# Reading a Minibinder Interface on Multiubiquitin

Our target is Multiubiquitin from Burkholderiaceae, or possibly one domain of it.

Target sequence: MPIFYQKEDSRQVHTLDVPEYVTLVEIVRSVSGGVEVDLKVFEEDGDVVLTEEMLVEILRSKPHPKLHFHSHHELKVTVHFNGREITRTAPPAMTIHRLKQWADDRFGIDAAHAPEHVLQLSGTTERPAGSTHLGTLTPKHQHHVSFDLVPNERFQG

Starting 65-residue minibinder: SKEEYERIKAQFAESVYQIRLKIYNGQPVPQAMIEELERLAYLLRGNEAMRRIFEHVMKEIRAAQ

Backbone model:
């Protein structure tokens, strides 16, 4: 069965064909090229490191599961908007879409105005897609990522 | 203990990995590996997820023989 995944320091969405009832050991070693490494596995937008029991249920219940592989269980995330900033911890499998929902709520941006803004990586012009896992945006050895909530120039309504 | 139970689950997952590696490479699965999987499955017999994995892997072993 196919699974999709992203990993630390790489935005590429990968595909892996796995046996039915695959284990965490198997998928970690497939992702790491056969070496034994300490990678933590998350479901997309999942808040906790997967256990074998959680993996069995995900694979049983979902036709196209998407996972995230990361060396650490959390990141520090900062969002800047109009001279204010907010900070939180986040699991590395949190998507840009989910982070934006949190930031909109914290800055008091209602649903009607949410499309007027987009998350941009601080210090760049890059605006990661909503399905991007936060953990893909951290270089190796870094556990912090920062964004600016900026006007969405393509939204003119 | 909780730590020992987690260690047993890790041993089970490792055993499954090694067995499936043999099958994937077209190699026979040694009887000792099957016996180790059965021993670990017995220790984990109250765990529904581990039981499902075990039953499926045993079908794969039988199909490969």
């Amino acid at each position: 069965m196919p699974i999709f995944y992203q990993k630390e320091d790489s935005r590429q969405v990968h595909t892996l064909d796995v046996p039915e009832y695959v284990t965490l050991v198997e998928i970690v070693r497939s992702v790491s090229g056969g070496v034994e490494v300490d990678l933590k596995v998350f479901e997309e937008d999942g808040d906790v490191v997967l256990t074998e029991e959680m993996l069995v249920e995900i694979l049983r219940s979902k036709p196209h599961p998407k996972l995230h592989f990361h060396s650490h269980h959390e990141l520090k995330v900062t969002v800047h908007f109009n001279g204010r900033e907010i900070t939180r911890t986040a699991p590395p499998a949190m998507t840009i879409h989910r982070l934006k929902q949190w930031a909109d709520d914290r800055f008091g941006i209602d649903a009607a105005h949410a499309p007027e803004h987009v998350l941009q990586l601080s210090g760049t012009t890059e605006r990661p897609a909503g399905s991007t896992h936060l953990g893909t945006l951290t270089p190796k050895h870094q556990h912090h990522v920062s964004f600016d909530l900026v006007p969405n120039e393509r939204f003119q309504g | 203990s909780k730590e020992e139970y987690e260690r047993i689950k890790a041993q089970f997952a490792e055993s499954v990995y090694q067995i499936r590696l043999k099958i994937y490479n077209g190699q026979p699965v040694p009887q000792a590996m099957i016996e180790e999987l059965e021993r670990l499955a017995y220790l984990l017999r109250g765990n529904e997820a581990m039981r499902r994995i075990f039953e499926h892997v045993m079908k794969e072993i039988r199909a490969a023989q």

The target site combines a loop, P19 through T23, with helical residues V25, E26, R29, E52, E53, V56 and R60. Every structure and outcome here is computed, with nothing measured in a laboratory. Each variant changes the best binder so far, the incumbent, and is compared with it; only improvements carry forward.

## Helix 1 and the target loop

Problem: Binder V16, in helix 1, rests against target T23. If we make V16F, do we lose predicted affinity?

Solution: Yes, predicted affinity falls. No reliable placement emerges; perhaps the ring is too bulky here.

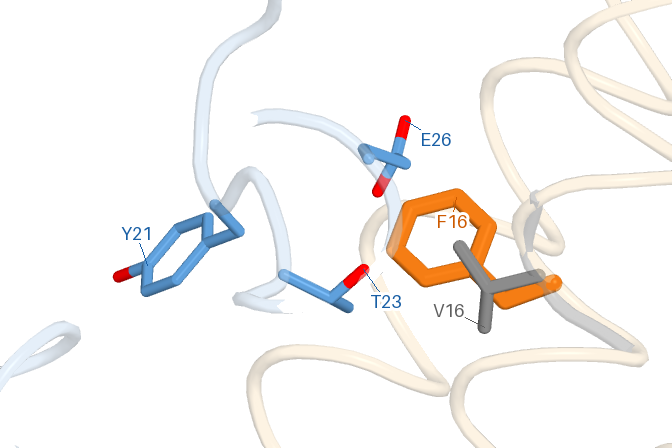
V16F overlaid on the earlier pose, with the old side chain gray, the new orange, and target Y21, T23 and E26 blue. Throughout, dashed lines are the polar contacts of just the one model drawn; some don't hold up in repeat predictions, and the text doesn't count them.

Problem: Binder R20 touches target P19, hydrogen-bonds to the E20 and Y21 backbones, and salt-bridges E26. Where does R20A belong: stronger, weaker or unchanged predicted binding?

Solution: About unchanged. However, the binder sits differently, with A20 against target H64, so another arrangement may offset the lost bonds.

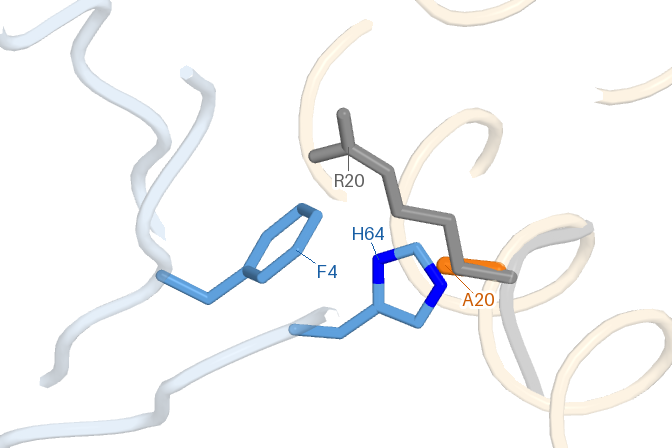
R20A near target F4 and H64, with the old binder overlaid on the new pose.

Problem: Binder E14 salt-bridges target R29, while binder E60, in helix 3, has no lasting partner. Does E14D with E60R affect modelled binding at all?

Solution: Yes, modelled binding weakens, and placement becomes uncertain. Shorter aspartate may struggle to reach R29, but either change could be responsible.

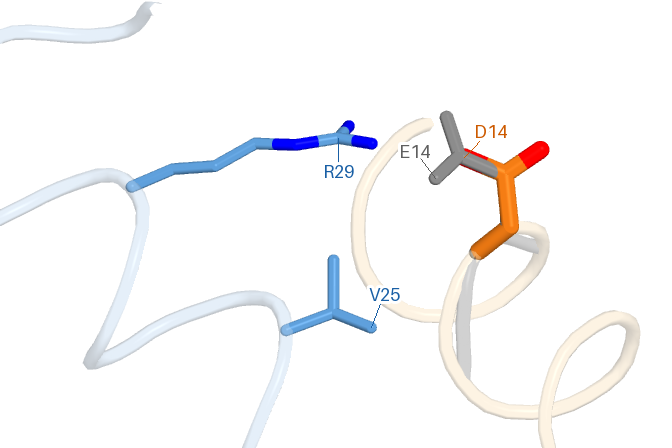
E14D overlaid on the earlier pose, near target V25 and R29.

Problem: R20L removes the arginine linking the binder to the target loop and E26. Should we expect more or less avid binding?

Solution: Apparently neither; predicted binding looks similar. The binder again relocates, with L20 against target F4 and H64, where nonpolar packing may compensate.

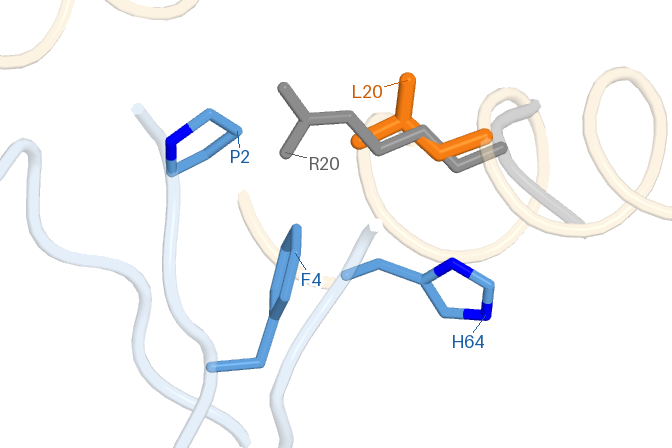
R20L near target P2, F4 and H64, with both binders in the new pose.

## The target's charged side chains

Problem: Binder E14 pairs with target R29; binder R52, in helix 3, touches target Y21 near positively charged R60. What consequence do E14V and R52E have together?

Solution: Predicted binding becomes much weaker, with no dependable pose. Valine cannot form the salt bridge, a plausible cost that we cannot separate from R52E.

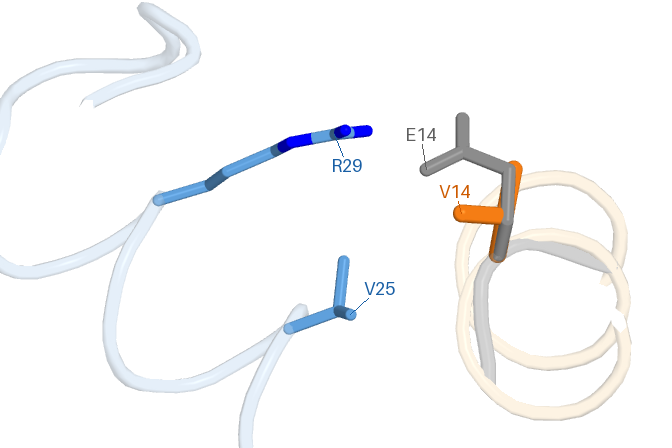
E14V overlaid on the earlier pose, near target V25 and R29.

Problem: In helix 3, binder A49 meets target E53 and V56, while binder R52 meets target Y21. If we make A49L and R52M, do we lose predicted affinity?

Solution: Yes, predicted affinity falls. Docking is uncertain; leucine may crowd a tight space, though neither change is isolated.

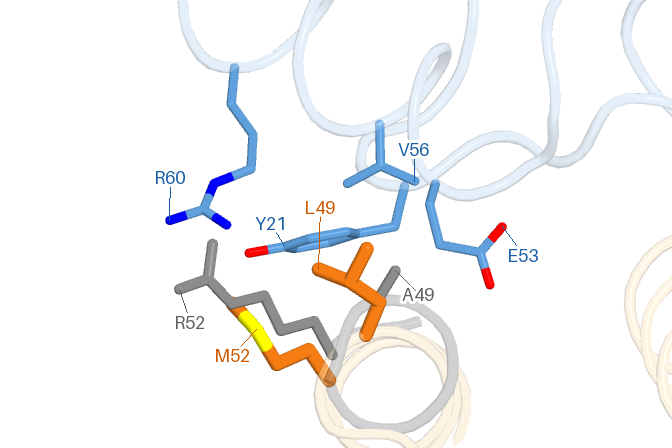
A49L and R52M beside target Y21, E53, V56 and R60.

## The surface of helix 1

Problem: Binder E3, near the start of helix 1, makes no consistent target contact. How would you classify E3A: stronger, weaker or unchanged?

Solution: Much stronger in the prediction, and this variant becomes the incumbent. A3 also lacks a steady partner, but the pose shifts and binder R20 gains packing against target E26. Removing negative charge might suit this acidic site, though contacts at position 3 explain nothing.

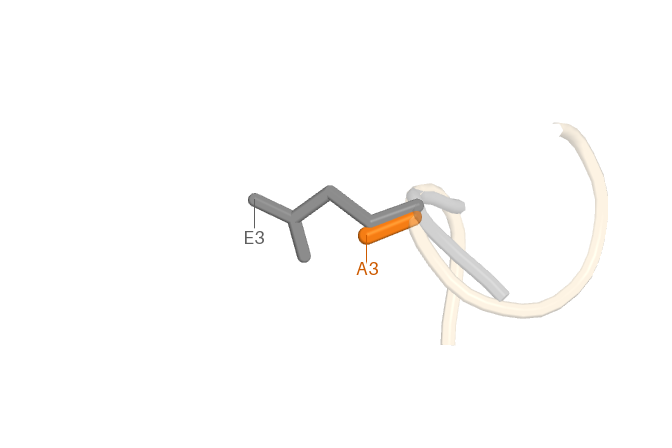
E3A, with no target residue close enough to draw.

Problem: Binder S15 likewise has no regular target partner. Does S15L do anything to binding?

Solution: Not really; it is predicted to be roughly neutral. Leucine finds no lasting contact either, so its hydrophobic surface probably goes unused.

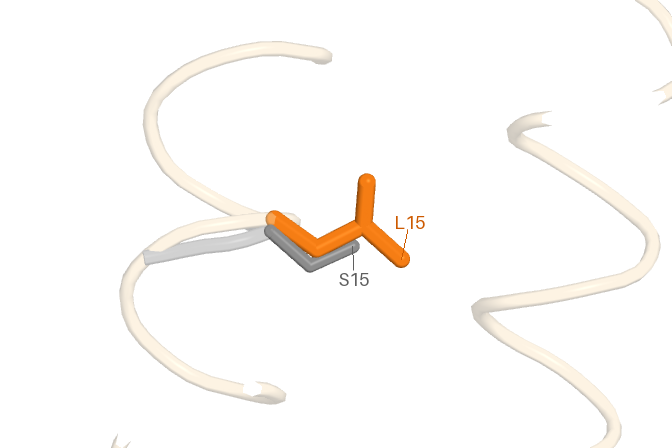
S15L, with no target residue near enough to show.

## Where helices 1 and 3 meet the target

Problem: Binder K9, in helix 1, salt-bridges target E53; binder A49 touches target E53 and V56. After K9R and A49V, is modelled binding more or less avid?

Solution: Less avid, the model suggests. Both positions keep their partners, but binder I53 loses contact with target V56. Branched valine may prop the helices apart, although K9R could contribute.

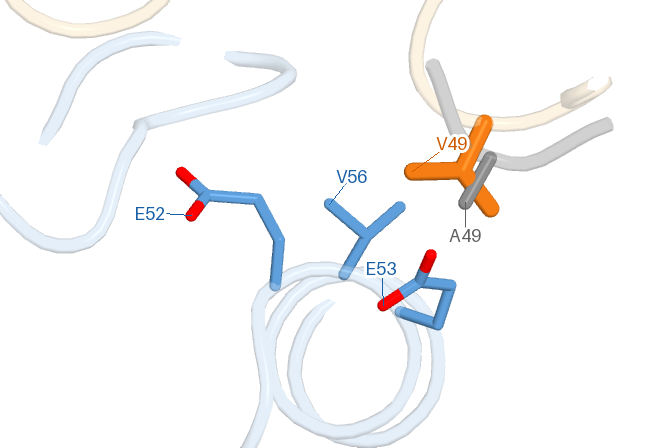
A49V beside target E52, E53 and V56.

Problem: A49G removes the methyl group lying against target E53 and V56. What follows for binding?

Solution: Predicted binding becomes much weaker, without a trustworthy pose. Glycine probably sacrifices both close packing and alanine's preference for a helix.

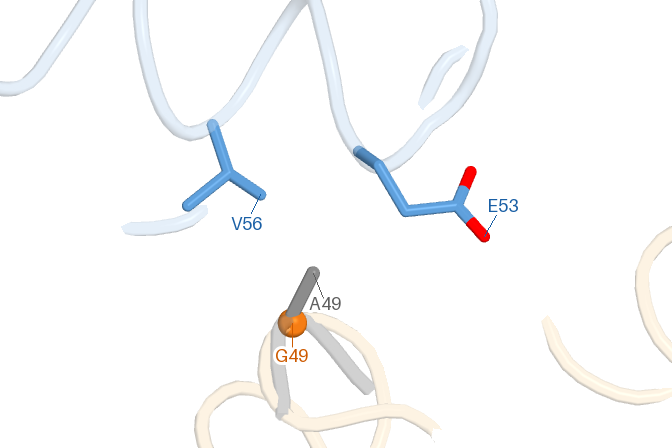
A49G beside target E53 and V56.

Problem: Binder R20 contacts target P19, E26 and the loop backbone. If we make R20K, do we lose predicted affinity?

Solution: Yes, predicted affinity falls sharply. In a different pose, K20 touches target P2, F4 and H64 and hydrogen-bonds to the P63 backbone. Lysine keeps the charge but probably cannot reproduce arginine's spread of hydrogen bonds. The neutral R20A and R20L variants lack E3A, so arginine's value may depend on that background.

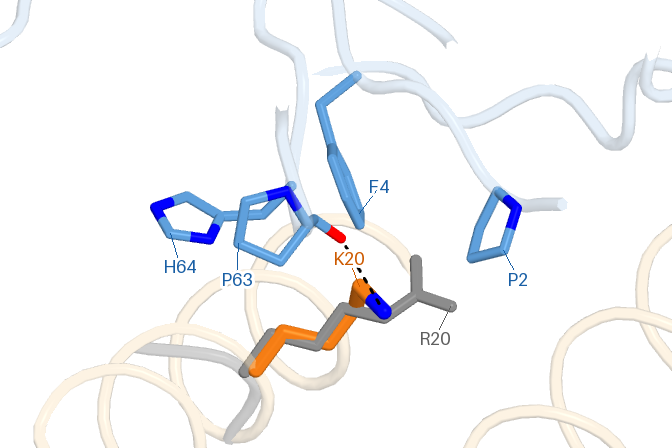
R20K near target P2, F4, P63 and H64, with both binders in the new pose.

Problem: In helix 1, binder Y17 lies across target V25, E26 and R29, while binder R20 holds the target loop and E26. Which bin fits Y17R with R20I: stronger, weaker or unchanged?

Solution: Weaker, as computed. The binder moves, bringing R17 to target P2, F4 and T15, and I20 to target F4 and H64. Losing either original side chain might release it from its site.

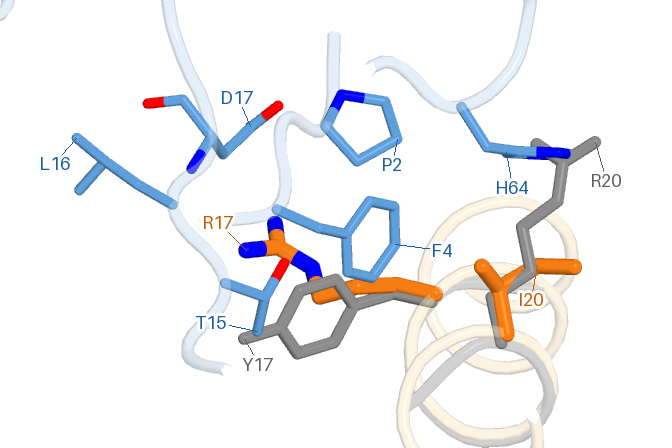
Y17R and R20I near target P2, F4, T15 and H64, with both binders in the new pose.

Problem: Y17D alone replaces the ring covering target V25, E26 and R29. Does it affect binding at all?

Solution: Yes, it greatly weakens predicted binding, leaving placement unresolved. Aspartate likely forfeits broad packing and may be repelled by target E26.

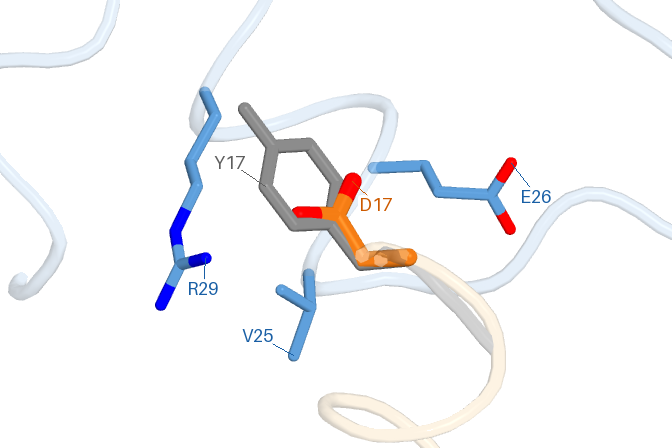
Y17D overlaid on the earlier pose, near target V25, E26 and R29.

Problem: Return to binder A49, against target E53 and V56. After A49I, do we expect more or less avid binding?

Solution: Less avid, it seems from the prediction. Isoleucine keeps both partners, so contacts alone give no explanation. Taken together, the variants here suggest a space sized for alanine.

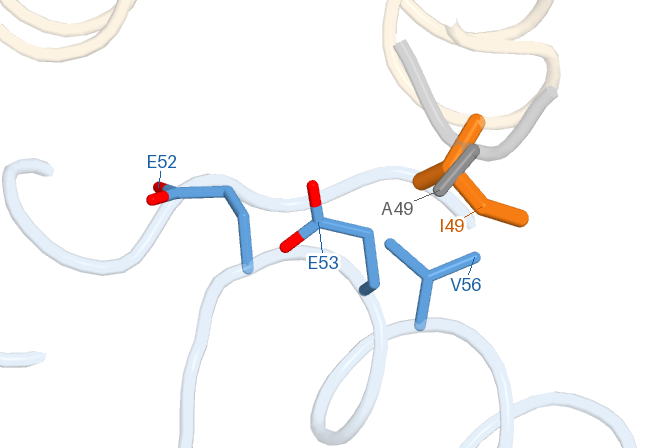
A49I beside target E52, E53 and V56.

## Around target Y21 and T23

Problem: Binder E14 pairs with target R29, and binder H56, in helix 3, leans on target E20 and Y21. What consequence does E14D with H56Y have?

Solution: Modelled binding becomes weaker. The binder sits differently, and neither new residue keeps a steady contact. Both variants containing E14D fare worse, casting suspicion on the shortened acid without isolating it.

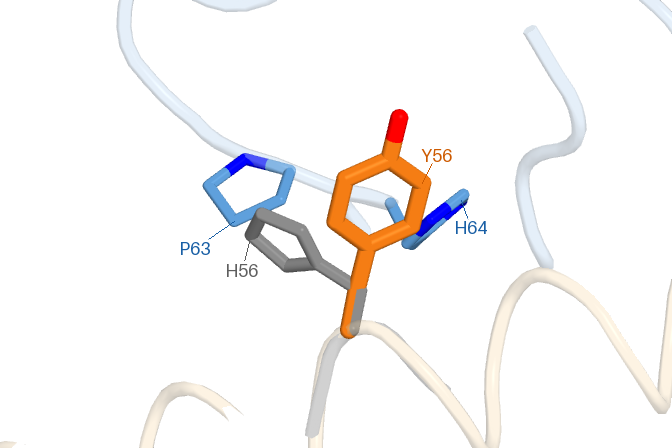
H56Y near target P63 and H64, with both binders in the new pose.

Problem: Binder R52 touches target Y21 and lies near target R60. If we make R52M alone, do we lose predicted affinity?

Solution: No, predicted affinity rises, and R52M joins E3A in the incumbent. M52 nestles against target Y21, V56 and R60, while binder H56 gains a hydrogen bond to target E20. Methionine probably relieves charge repulsion while offering flexible, nonpolar packing. That points toward A49L as the liability in the earlier pair, though the backgrounds differ.

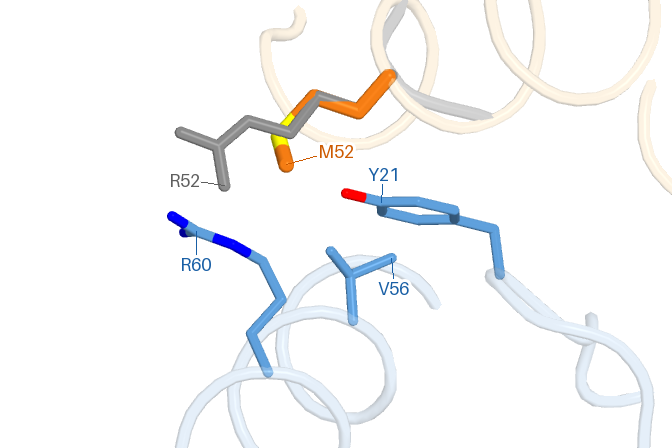
R52M beside target Y21, V56 and R60.

Problem: Binder A13, in helix 1, touches target T23 and V25; binder loop residue N47 packs against and hydrogen-bonds to target E53. Sort A13V with N47H: stronger, weaker or unchanged?

Solution: Stronger in the prediction, so both changes enter the incumbent. V13 reaches target E52 as well as T23 and V25, while H47 has no stable partner. Binder Y5 now touches and hydrogen-bonds to target E53, though binder E6 brings a like charge close. Binder V16 loses target T23, and binder M50 loses target E52. Valine may fill space better, and Y5 may stand in for N47, but neither change earns separate credit.

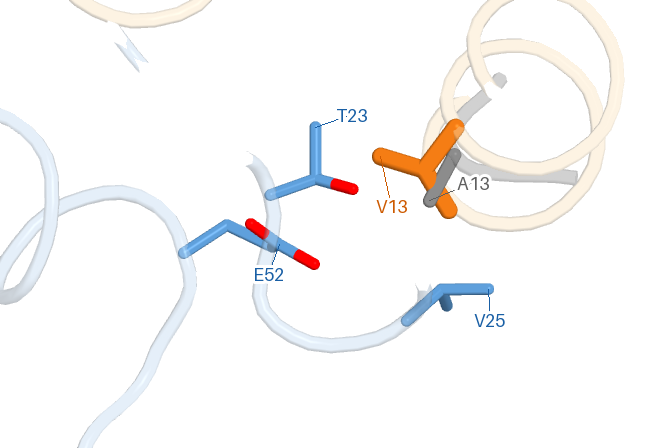
A13V beside target T23, V25 and E52.

## The whole interface

The best design of the series carries E3A, A13V, N47H and R52M. Its predicted binding is far stronger than the starting binder's, and its interface is confidently modelled.

Final sequence: SKAEYERIKAQFVESVYQIRLKIYNGQPVPQAMIEELERLAYLLRGHEAMRMIFEHVMKEIRAAQ

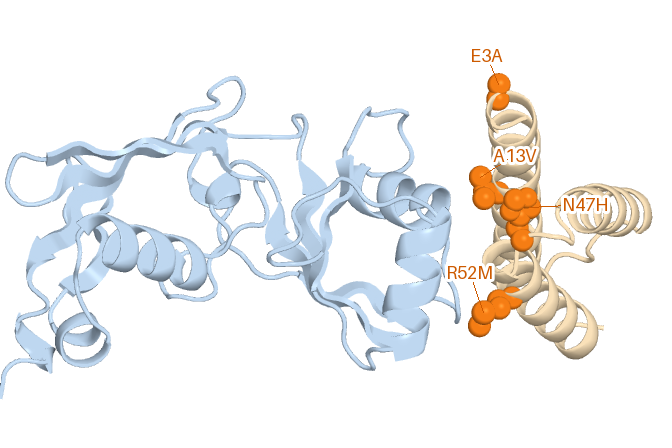
The final complex, with the target pale blue, the binder pale orange, and side chains differing from the start as orange spheres.

What does this target want? On binder helix 1, the predictions favor tyrosine at 17 across target V25, E26 and R29, and arginine at 20 joining the target loop backbone to E26. Binder K9 and E14 supply salt bridges to target E53 and R29, and V13 supplies compact packing, although evidence for these three comes only from paired changes.

On binder helix 3, they favor alanine at 49 against target E53 and V56, and uncharged, flexible methionine at 52 against target Y21 and R60. In support, binder I53 meets target T23 and V56, binder H56 meets target E20 and Y21, and binder E48 salt-bridges target R60. Away from the interface, alanine is preferred to glutamate at binder position 3.

The predictions argue against phenylalanine at binder position 16, aspartate at 17, lysine at 20, and either glycine or bulky side chains at 49.